# Mutating a nanobody against a uracil-DNA glycosylase family protein

The target is a uracil-DNA glycosylase family protein from Alphaproteobacteria.

Target sequence: EQERALIKPPLTVALGATAARSLTGKTVTISRAREAPLTLADGSECWVTVHPSFLLRIPEEDRKAAERARFVEDLRRIKARAEELTS

Starting nanobody, numbered sequentially along the chain: QVQLVESGGGLVQAGGSLRLSCAASRRLSIFYEIAWFRQAPGKEREFVAKIRWGDGTTTYGDSVKGRFTISRDKGKNTVYLQMDSLKPEDTAVYYCAATLVRFVDPDGYIYNYWGQGTQVTVSS

Predicted structure:
């Protein structure tokens, strides 16, 4: 838990509830956590989105397409934020 | 924009060695992690190795562990994949990939930046 300070703390992305729980120590509801970044114990930003394997298991085609589009948008926003932090 | 470019691929006999290089249009230090993947015809893309730029921590896929070494040279702004004891099964297009962020993924890895790939062919 007590780690060396980094020059620039990494932006962390949790893919799915298991990953989010691993990082936060708490059960995380993806739909809620997905809307805004969390702050980890070390002060760094944590963004949460679905695991890609979840998308593969959606049986209804319209919902699968919508969830894929949301996932892609999450990654776009994360990339933009990461680029902002590394500029 | 960041572009990744692989080099060093070619034809080599089984048991031989090759060293692949990954360079970028910007300093690689902007990335949290850089990785190599490979894809053989008709197969899914496979994780080969990754290195965390900041501290040099490495991870290898099971099929290459002990034979391949990923490394970084900060002075040359380059990541290498040293491939030893090559087998025909290692024949594939090898891709360099990178991410600005730490992805925590229990099953795999996601990378936002990809090179065009370099062909490695290992003859028996």
């Amino acid at each position: 838990e007590q780690e060396r300070a980094l020059i620039k703390p990494p932006l962390t992305v949790a893919l799915g509830a298991t990953a989010a729980r691993s990082l936060t120590g708490k059960t995380v509801t993806i739909s809620r956590a997905r809307e805004a970044p969390l702050t980890l114990a070390d002060g760094s930003e944590c963004w949460v989105t679905v695991h890609p394997s979840f998308l593969l298991r959606i049986p209804e085609e319209d919902r699968k397409a919508a969830e894929r589009a949301r996932f892609v948008e999450d990654l776009r926003r994360i990339k933009a934020r990461a680029e902002e932090l590394t500029s | 924009q960041v572009q990744l470019v692989e080099s060093g691929g070619g034809l080599v006999q089984a048991g031989g060695s090759l060293r692949l290089s990954c360079a970028a249009s910007r300093r690689l230090s902007i990335f949290y992690e850089i990785a190599w993947f490979r894809q053989a015809p008709g197969k899914e893309r496979e994780f080969v190795a990754k290195i965390r730029w900041g501290d040099g921590t490495t991870t290898y896929g099971d099929s290459v562990k002990g034979r391949f070494t990923i490394s970084r040279d900060k002075g040359k702004n380059t990541v290498y994949l040293q491939m030893d004891s090559l087998k025909p099964e290692d024949t594939a297009v090898y891709y360099c990939a990178a991410t600005l962020v730490r992805f925590v993924d229990p099953d795999g890895y996601i990378y936002n930046y990809w090179g065009q790939g370099t062909q490695v062919t290992v003859s028996s």

All structures and binding outcomes here are computed predictions, and none has been checked by experiment.

## CDR3 along the target's strand

Problem: In round 1, the binder's CDR3 residue Val101, which touches target Leu11 and Val13, becomes Phe. Which way would binding move?

Solution: Downward, the prediction says. The ring keeps target Val13 and reaches Ile78, Lys79 and Ala82 on a helix, but leaves Leu11. Binder Val104 also loses its backbone hydrogen bond to target Leu15, so the extra bulk may be pushing CDR3 off the strand.

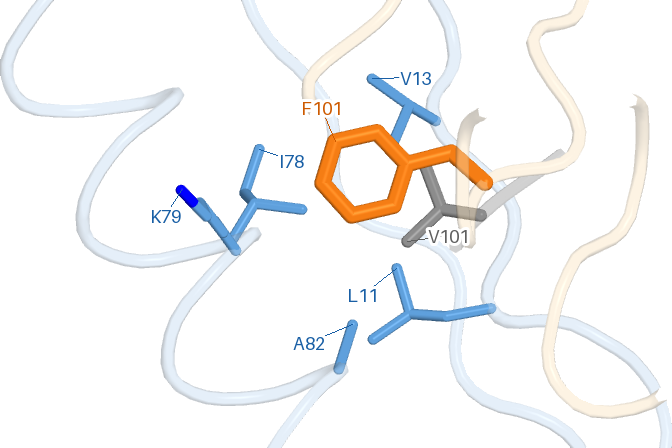
Val101 to Phe beside target Leu11, Val13, Ile78, Lys79 and Ala82, with the old side chain gray, the new one orange and target residues blue. Here and below, any dashes link polar atoms that lie close in one sampled model; some don't hold up in repeat predictions, and the text doesn't count them.

Problem: Binder Phe103 lies against target Val13 and Leu15. What is the impact of Phe103 to Val?

Solution: Predicted binding strength increases, and this becomes the parent sequence. Val103 keeps target Leu15, while binder Ile110 takes over the contact with Val13. The smaller, strand-friendly residue probably lets CDR3 settle more closely, although binder Asp107 loses touch with target His51.

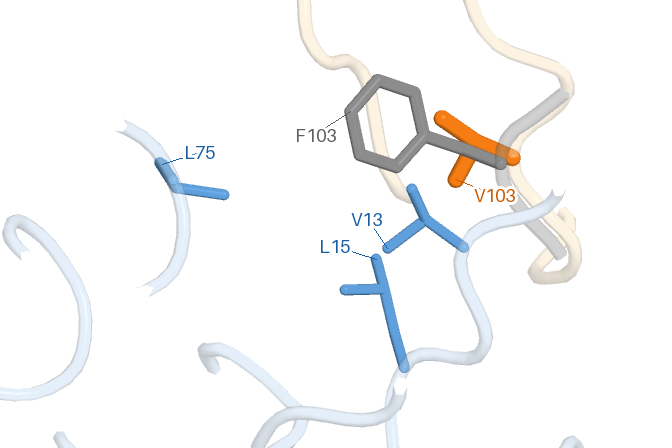
Phe103 to Val, with target Val13, Leu15 and Leu75.

Problem: Binder Arg102 touches target Thr12 and forms backbone hydrogen bonds with Leu11 and Val13. Is Arg102 to His a gain or a loss?

Solution: Seemingly a loss in predicted binding. His keeps those interactions and adds target Pro9, but binder Tyr32 comes away from target Pro10. A ring close to the backbone may fit here less easily than a flexible arginine.

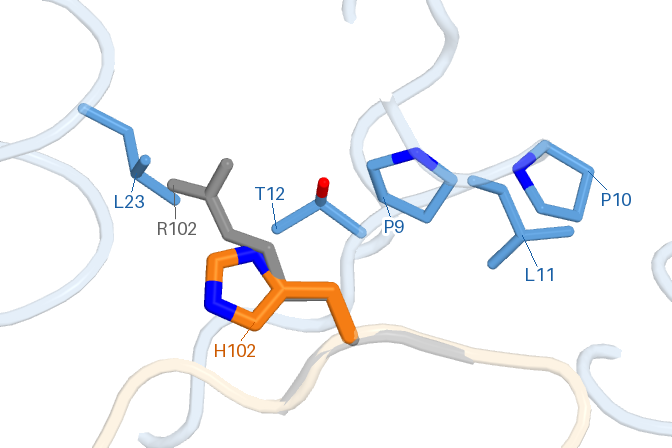
Arg102 to His, with target Pro9, Pro10, Leu11 and Thr12.

Problem: Binder Val104 bonds to the backbone of target Val13 and nestles against helix residues Ala19 and Leu23. Does Val104 to Tyr undermine the parent sequence?

Solution: Yes, severely, in the prediction. Tyr retains those contacts and adds target Ser22, so the contacts alone don't explain the drop. The site may be too tight for an aromatic ring.

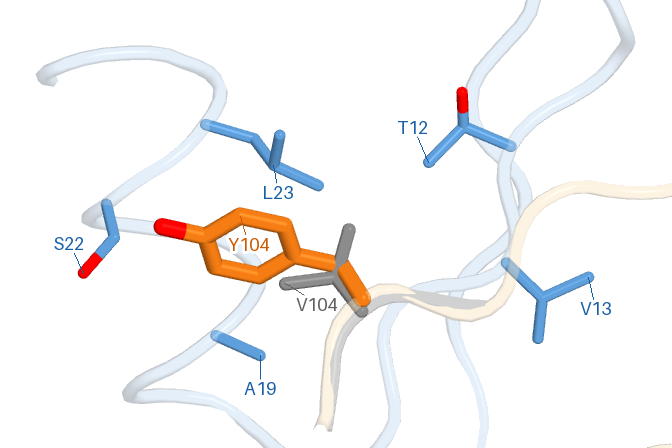
Val104 to Tyr, with target Val13, Ala19, Ser22 and Leu23.

## CDR1 and the neighboring CDR3 contacts

Problem: In the binder's CDR1, Tyr32 rests on target Pro10. Is Tyr32 to Ile a neutral mutation?

Solution: No, it is predicted to be detrimental. Ile only grazes target Pro10. Aromatic rings stack well against proline, and a shorter, branched side chain probably cannot supply that flat face.

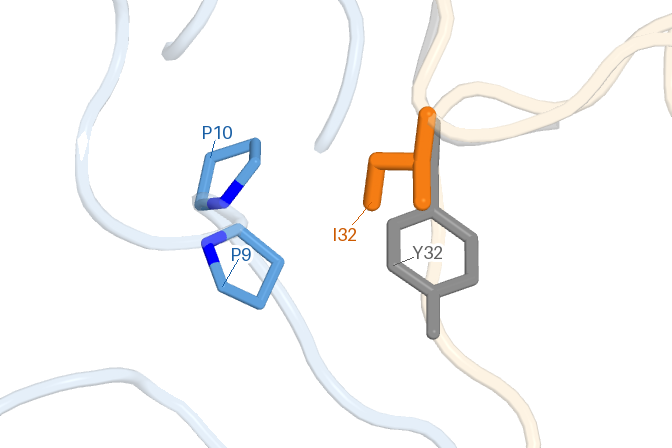
Tyr32 to Ile, with target Pro9 and Pro10.

Problem: Binder Ile30, also in CDR1, just brushes target Thr86. Does Ile30 to Leu damage the interface?

Solution: No, predicted binding holds, and the parent sequence keeps Ile. Leu is equally distant from target Thr86, so the change of shape likely has little to act on.

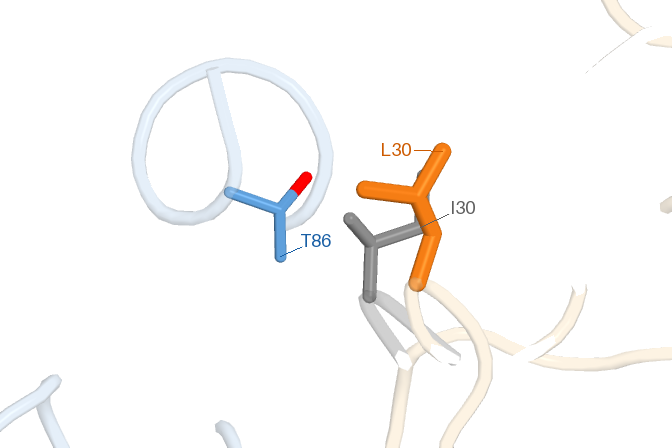
Ile30 to Leu, with target Thr86.

Problem: Round 7 returns to binder Val101, against target Leu11 and Val13. If the parent sequence acquires Val101 to Tyr, where does binding go?

Solution: Most likely downward, by the prediction. Tyr keeps those partners and adds target Ile78 and Ala82, but its neighbors shift: binder Tyr32 slides from target Pro10 to Pro9, and binder Ile110 from target Val13 to Leu15. As with Phe, a ring seems to reach the helix at the cost of the surrounding fit.

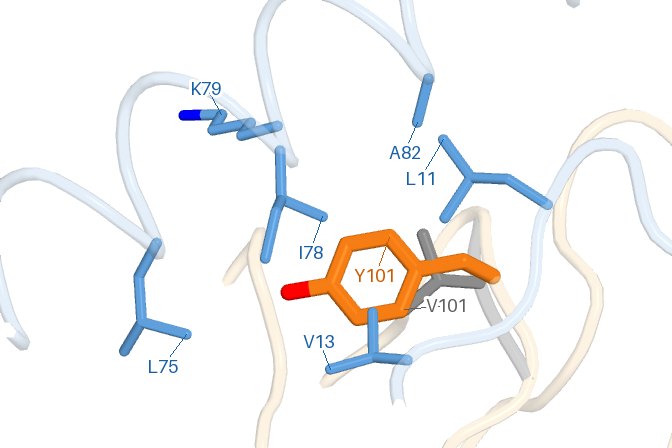
Val101 to Tyr, with target Leu11, Val13, Ile78 and Ala82.

## Around target His51 and the interface edges

Problem: Binder Asp105 touches target Leu15 and His51 and hydrogen-bonds to the histidine. How does Asp105 to Gly affect binding strength?

Solution: Predicted strength increases greatly, and Gly105 joins the parent sequence. Gly itself hardly meets the target, but binder Pro106 now lies against target His51 and hydrogen-bonds to it through the backbone. Glycine's small size and flexibility probably allow a turn that brings the proline into place, which is worth more than the lost side-chain bond.

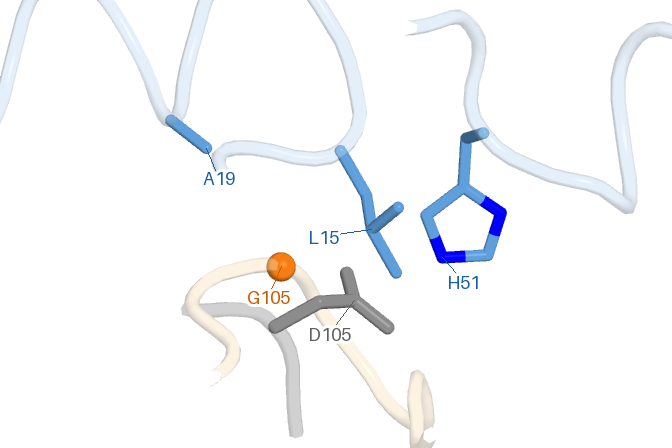
Asp105 to Gly, with target Leu15, Ala19 and His51.

Problem: Binder Ile30 still only skims target Thr86. Is Ile30 to Val a gain or a loss?

Solution: Seemingly neither, as predicted binding is level, and Ile stays. Val makes the same faint contact, which suggests this position contributes little.

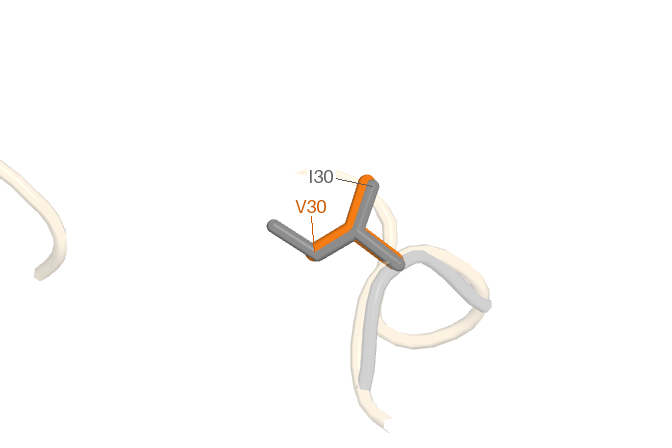
Ile30 to Val, with no target residue close enough to be drawn.

Problem: Binder Pro106 sits against target His51, its backbone hydrogen-bonded to that residue. Does Pro106 to Gly undermine what the parent sequence does well?

Solution: Yes, predicted binding weakens. Gly loses the bond and barely reaches target His51. Binder Arg26 and Leu100 pick up target Thr86, but binder Val104 loses target Ala19 and binder Ile110 loses target Val13. Proline likely provides both a contact surface and stiffness that a second consecutive glycine lacks.

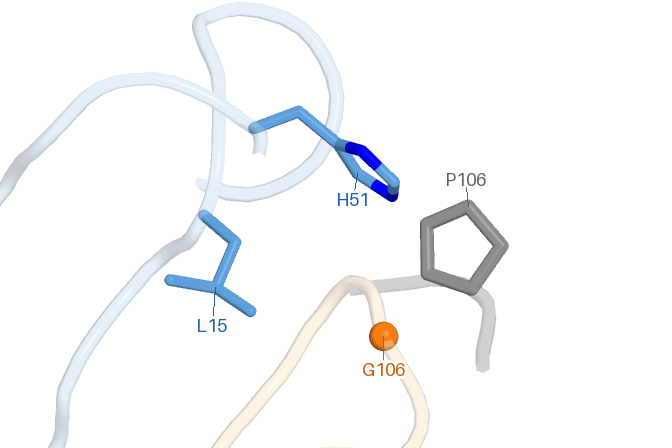
Pro106 to Gly, with target Leu15 and His51.

## The target's strand and the helix around Lys79

Problem: Binder Arg102 touches target Thr12 and pairs with the backbone of Leu11 and Val13. Is Arg102 to Pro neutral?

Solution: No, it is predicted to be highly detrimental. The bond to target Leu11 disappears, as expected for a residue with no backbone NH to donate. As with His, position 102 meets target Pro9 while binder Tyr32 loses target Pro10. The broken strand pairing probably explains why Pro costs so much more.

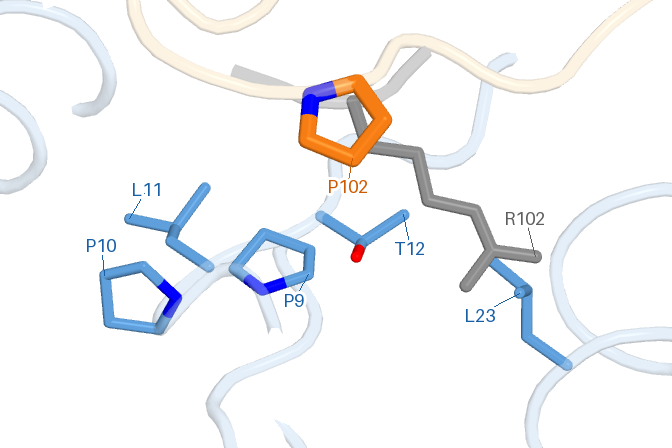
Arg102 to Pro, with target Pro9, Pro10, Leu11 and Thr12.

Problem: Binder Asn112, in CDR3, touches target Lys79. Does Asn112 to Trp damage the interface?

Solution: No, it is predicted to benefit binding, and Trp112 enters the parent sequence. Trp keeps target Lys79 and adds Ile78. Its broad ring plausibly covers both the isoleucine and the hydrocarbon stem of the lysine.

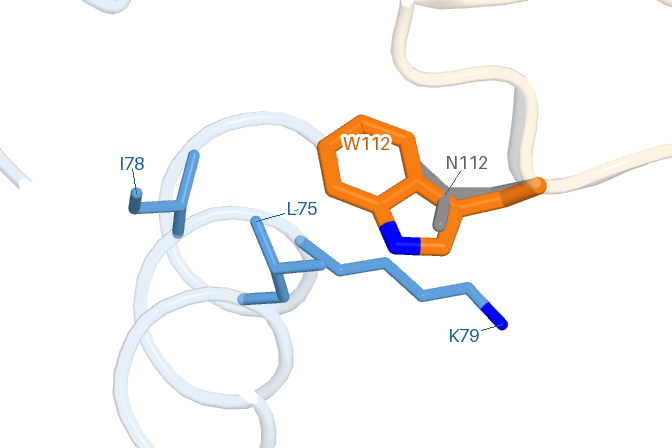
Asn112 to Trp, with target Leu75, Ile78 and Lys79.

Problem: Binder Val104 now pairs with the backbone of target Val13 and Leu15, and still touches Ala19 and Leu23. Which way would Val104 to Ile move binding?

Solution: Probably nowhere; the prediction stays flat, and Val is retained. Ile preserves all those interactions, and binder Arg102 gains a hydrogen bond to target Thr12 with no evident benefit. The site appears to tolerate one more carbon, though Tyr was too much.

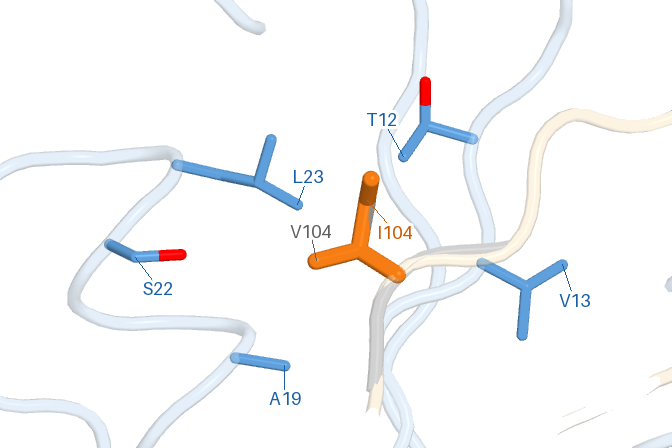
Val104 to Ile, with target Thr12, Val13, Ala19 and Leu23.

Problem: Binder Trp112 covers target Ile78 and Lys79. What does Trp112 to Val do to binding strength?

Solution: Predicted strength decreases. Val touches target Lys79 but misses Ile78, just as Asn did. Being hydrophobic is apparently not enough here, and the side chain also needs reach.

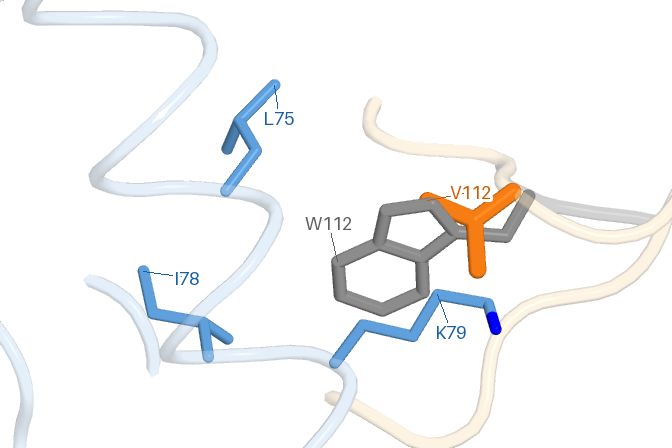
Trp112 to Val, with target Leu75, Ile78 and Lys79.

## The CDR3 turn and its flanks

Problem: Binder Tyr109 has no consistent contact with the target. Is Tyr109 to Leu a gain or a loss?

Solution: A wash in the prediction, so Tyr remains. Leu also stays clear of the target, which likely explains the indifference. Binder Trp112 picks up target Leu75, to no apparent effect.

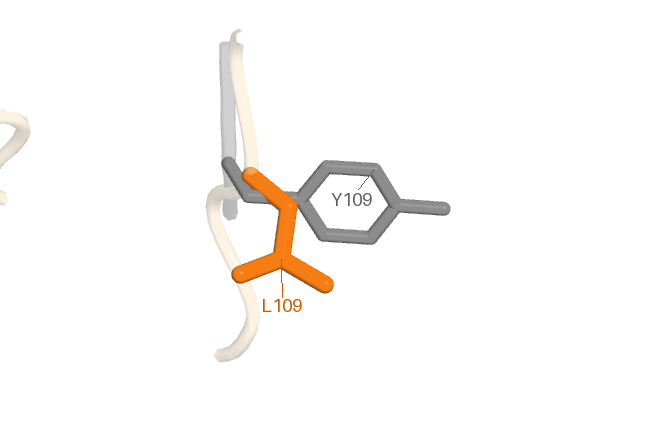
Tyr109 to Leu, with no target residue near enough to be shown.

Problem: Binder Gly105 makes only glancing contact with target Leu15, Ala19 and His51. Does Gly105 to Arg undermine the parent sequence?

Solution: Yes, predicted binding falls. Arg lies against target Ala19 and His51, and binder Asp107 gains a hydrogen bond to the histidine, but binder Pro106 loses its hold there. Asp and Arg carry opposite charges and both trail Gly, which points to size or backbone freedom as the issue.

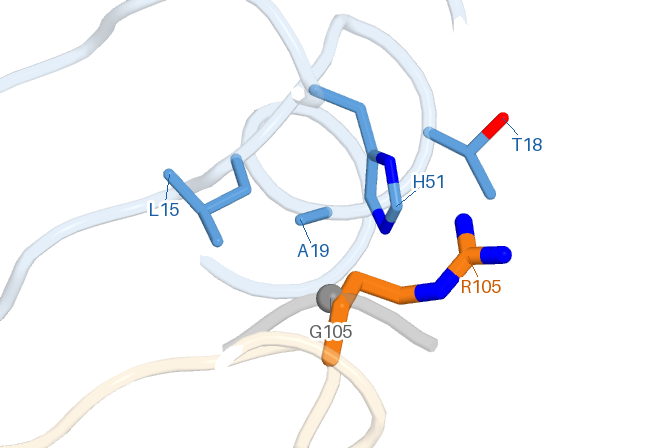
Gly105 to Arg, with target Leu15, Thr18, Ala19 and His51.

Problem: Binder Ile110 bridges target Val13 on the strand and Leu75 on the helix. Is Ile110 to Tyr neutral?

Solution: No, the prediction finds it detrimental. Tyr trades those partners for target Leu15, and binder Pro106 loses its hydrogen bond to target His51. The ring probably cannot fit where Ile does and disturbs the nearby turn.

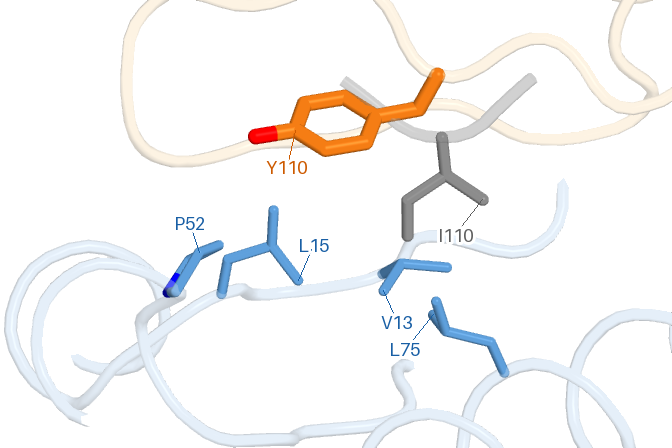
Ile110 to Tyr, with target Val13, Leu15, Pro52 and Leu75.

Problem: Binder Leu100 leans on the target's helix at Ala82 and Glu83. Does Leu100 to Ser damage the interface?

Solution: Yes, predicted binding suffers. Ser only brushes target Pro10, Ala82 and Thr86. A short, polar side chain likely leaves bare the helix surface that Leu covers.

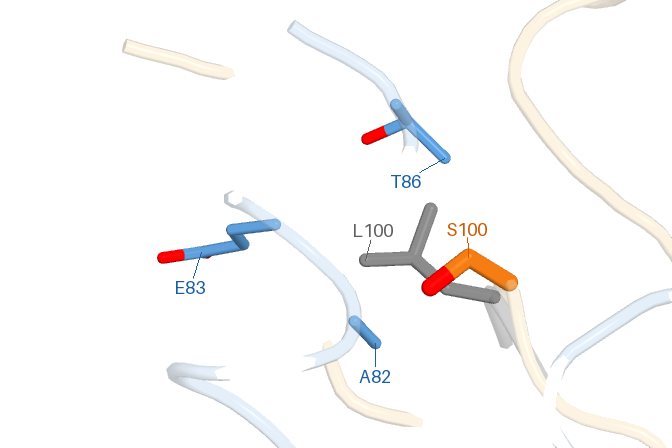
Leu100 to Ser, with target Ala82, Glu83 and Thr86.

## What this target wants

The best design comes from round 12 and carries Phe103 to Val, Asp105 to Gly and Asn112 to Trp. It is predicted to bind far better than the starting nanobody, with a confidently modelled interface.

Final sequence: QVQLVESGGGLVQAGGSLRLSCAASRRLSIFYEIAWFRQAPGKEREFVAKIRWGDGTTTYGDSVKGRFTISRDKGKNTVYLQMDSLKPEDTAVYYCAATLVRVVGPDGYIYWYWGQGTQVTVSS

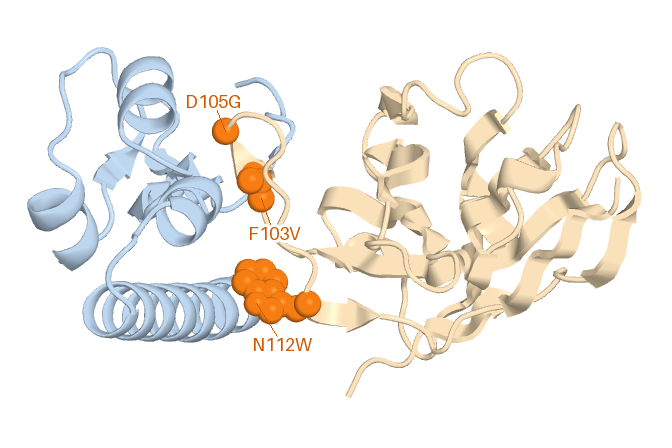
The final complex, with the target pale blue, the binder pale orange and the side chains that differ from the start as orange spheres.

The predictions favor a CDR3 that pairs with the target's backbone at Leu11, Val13 and Leu15 through binder Arg102 and Val104. Around that pairing they prefer compact, branched hydrophobic side chains: Val at binder positions 101 and 103, Val or Ile at 104, and Ile at 110. At target His51, they favor binder Gly105 followed by Pro106.

Larger side chains suit the flanks. Binder Tyr32 covers target Pro10, binder Leu100 covers target Ala82 and Glu83, and binder Trp112 spans target Ile78 and Lys79. Binder Tyr113 touches target Lys79 and hydrogen-bonds to Glu83, though no round tests it. Binder positions 30 and 109 tolerate the substitutions tried.

The predictions argue against aromatic rings at binder positions 101, 103, 104 and 110, His and especially Pro at 102, Asp or Arg at 105, and smaller side chains at 32, 100, 106 and 112. On this target, a new contact is seldom expected to pay if it disturbs the strand pairing or the turn against His51.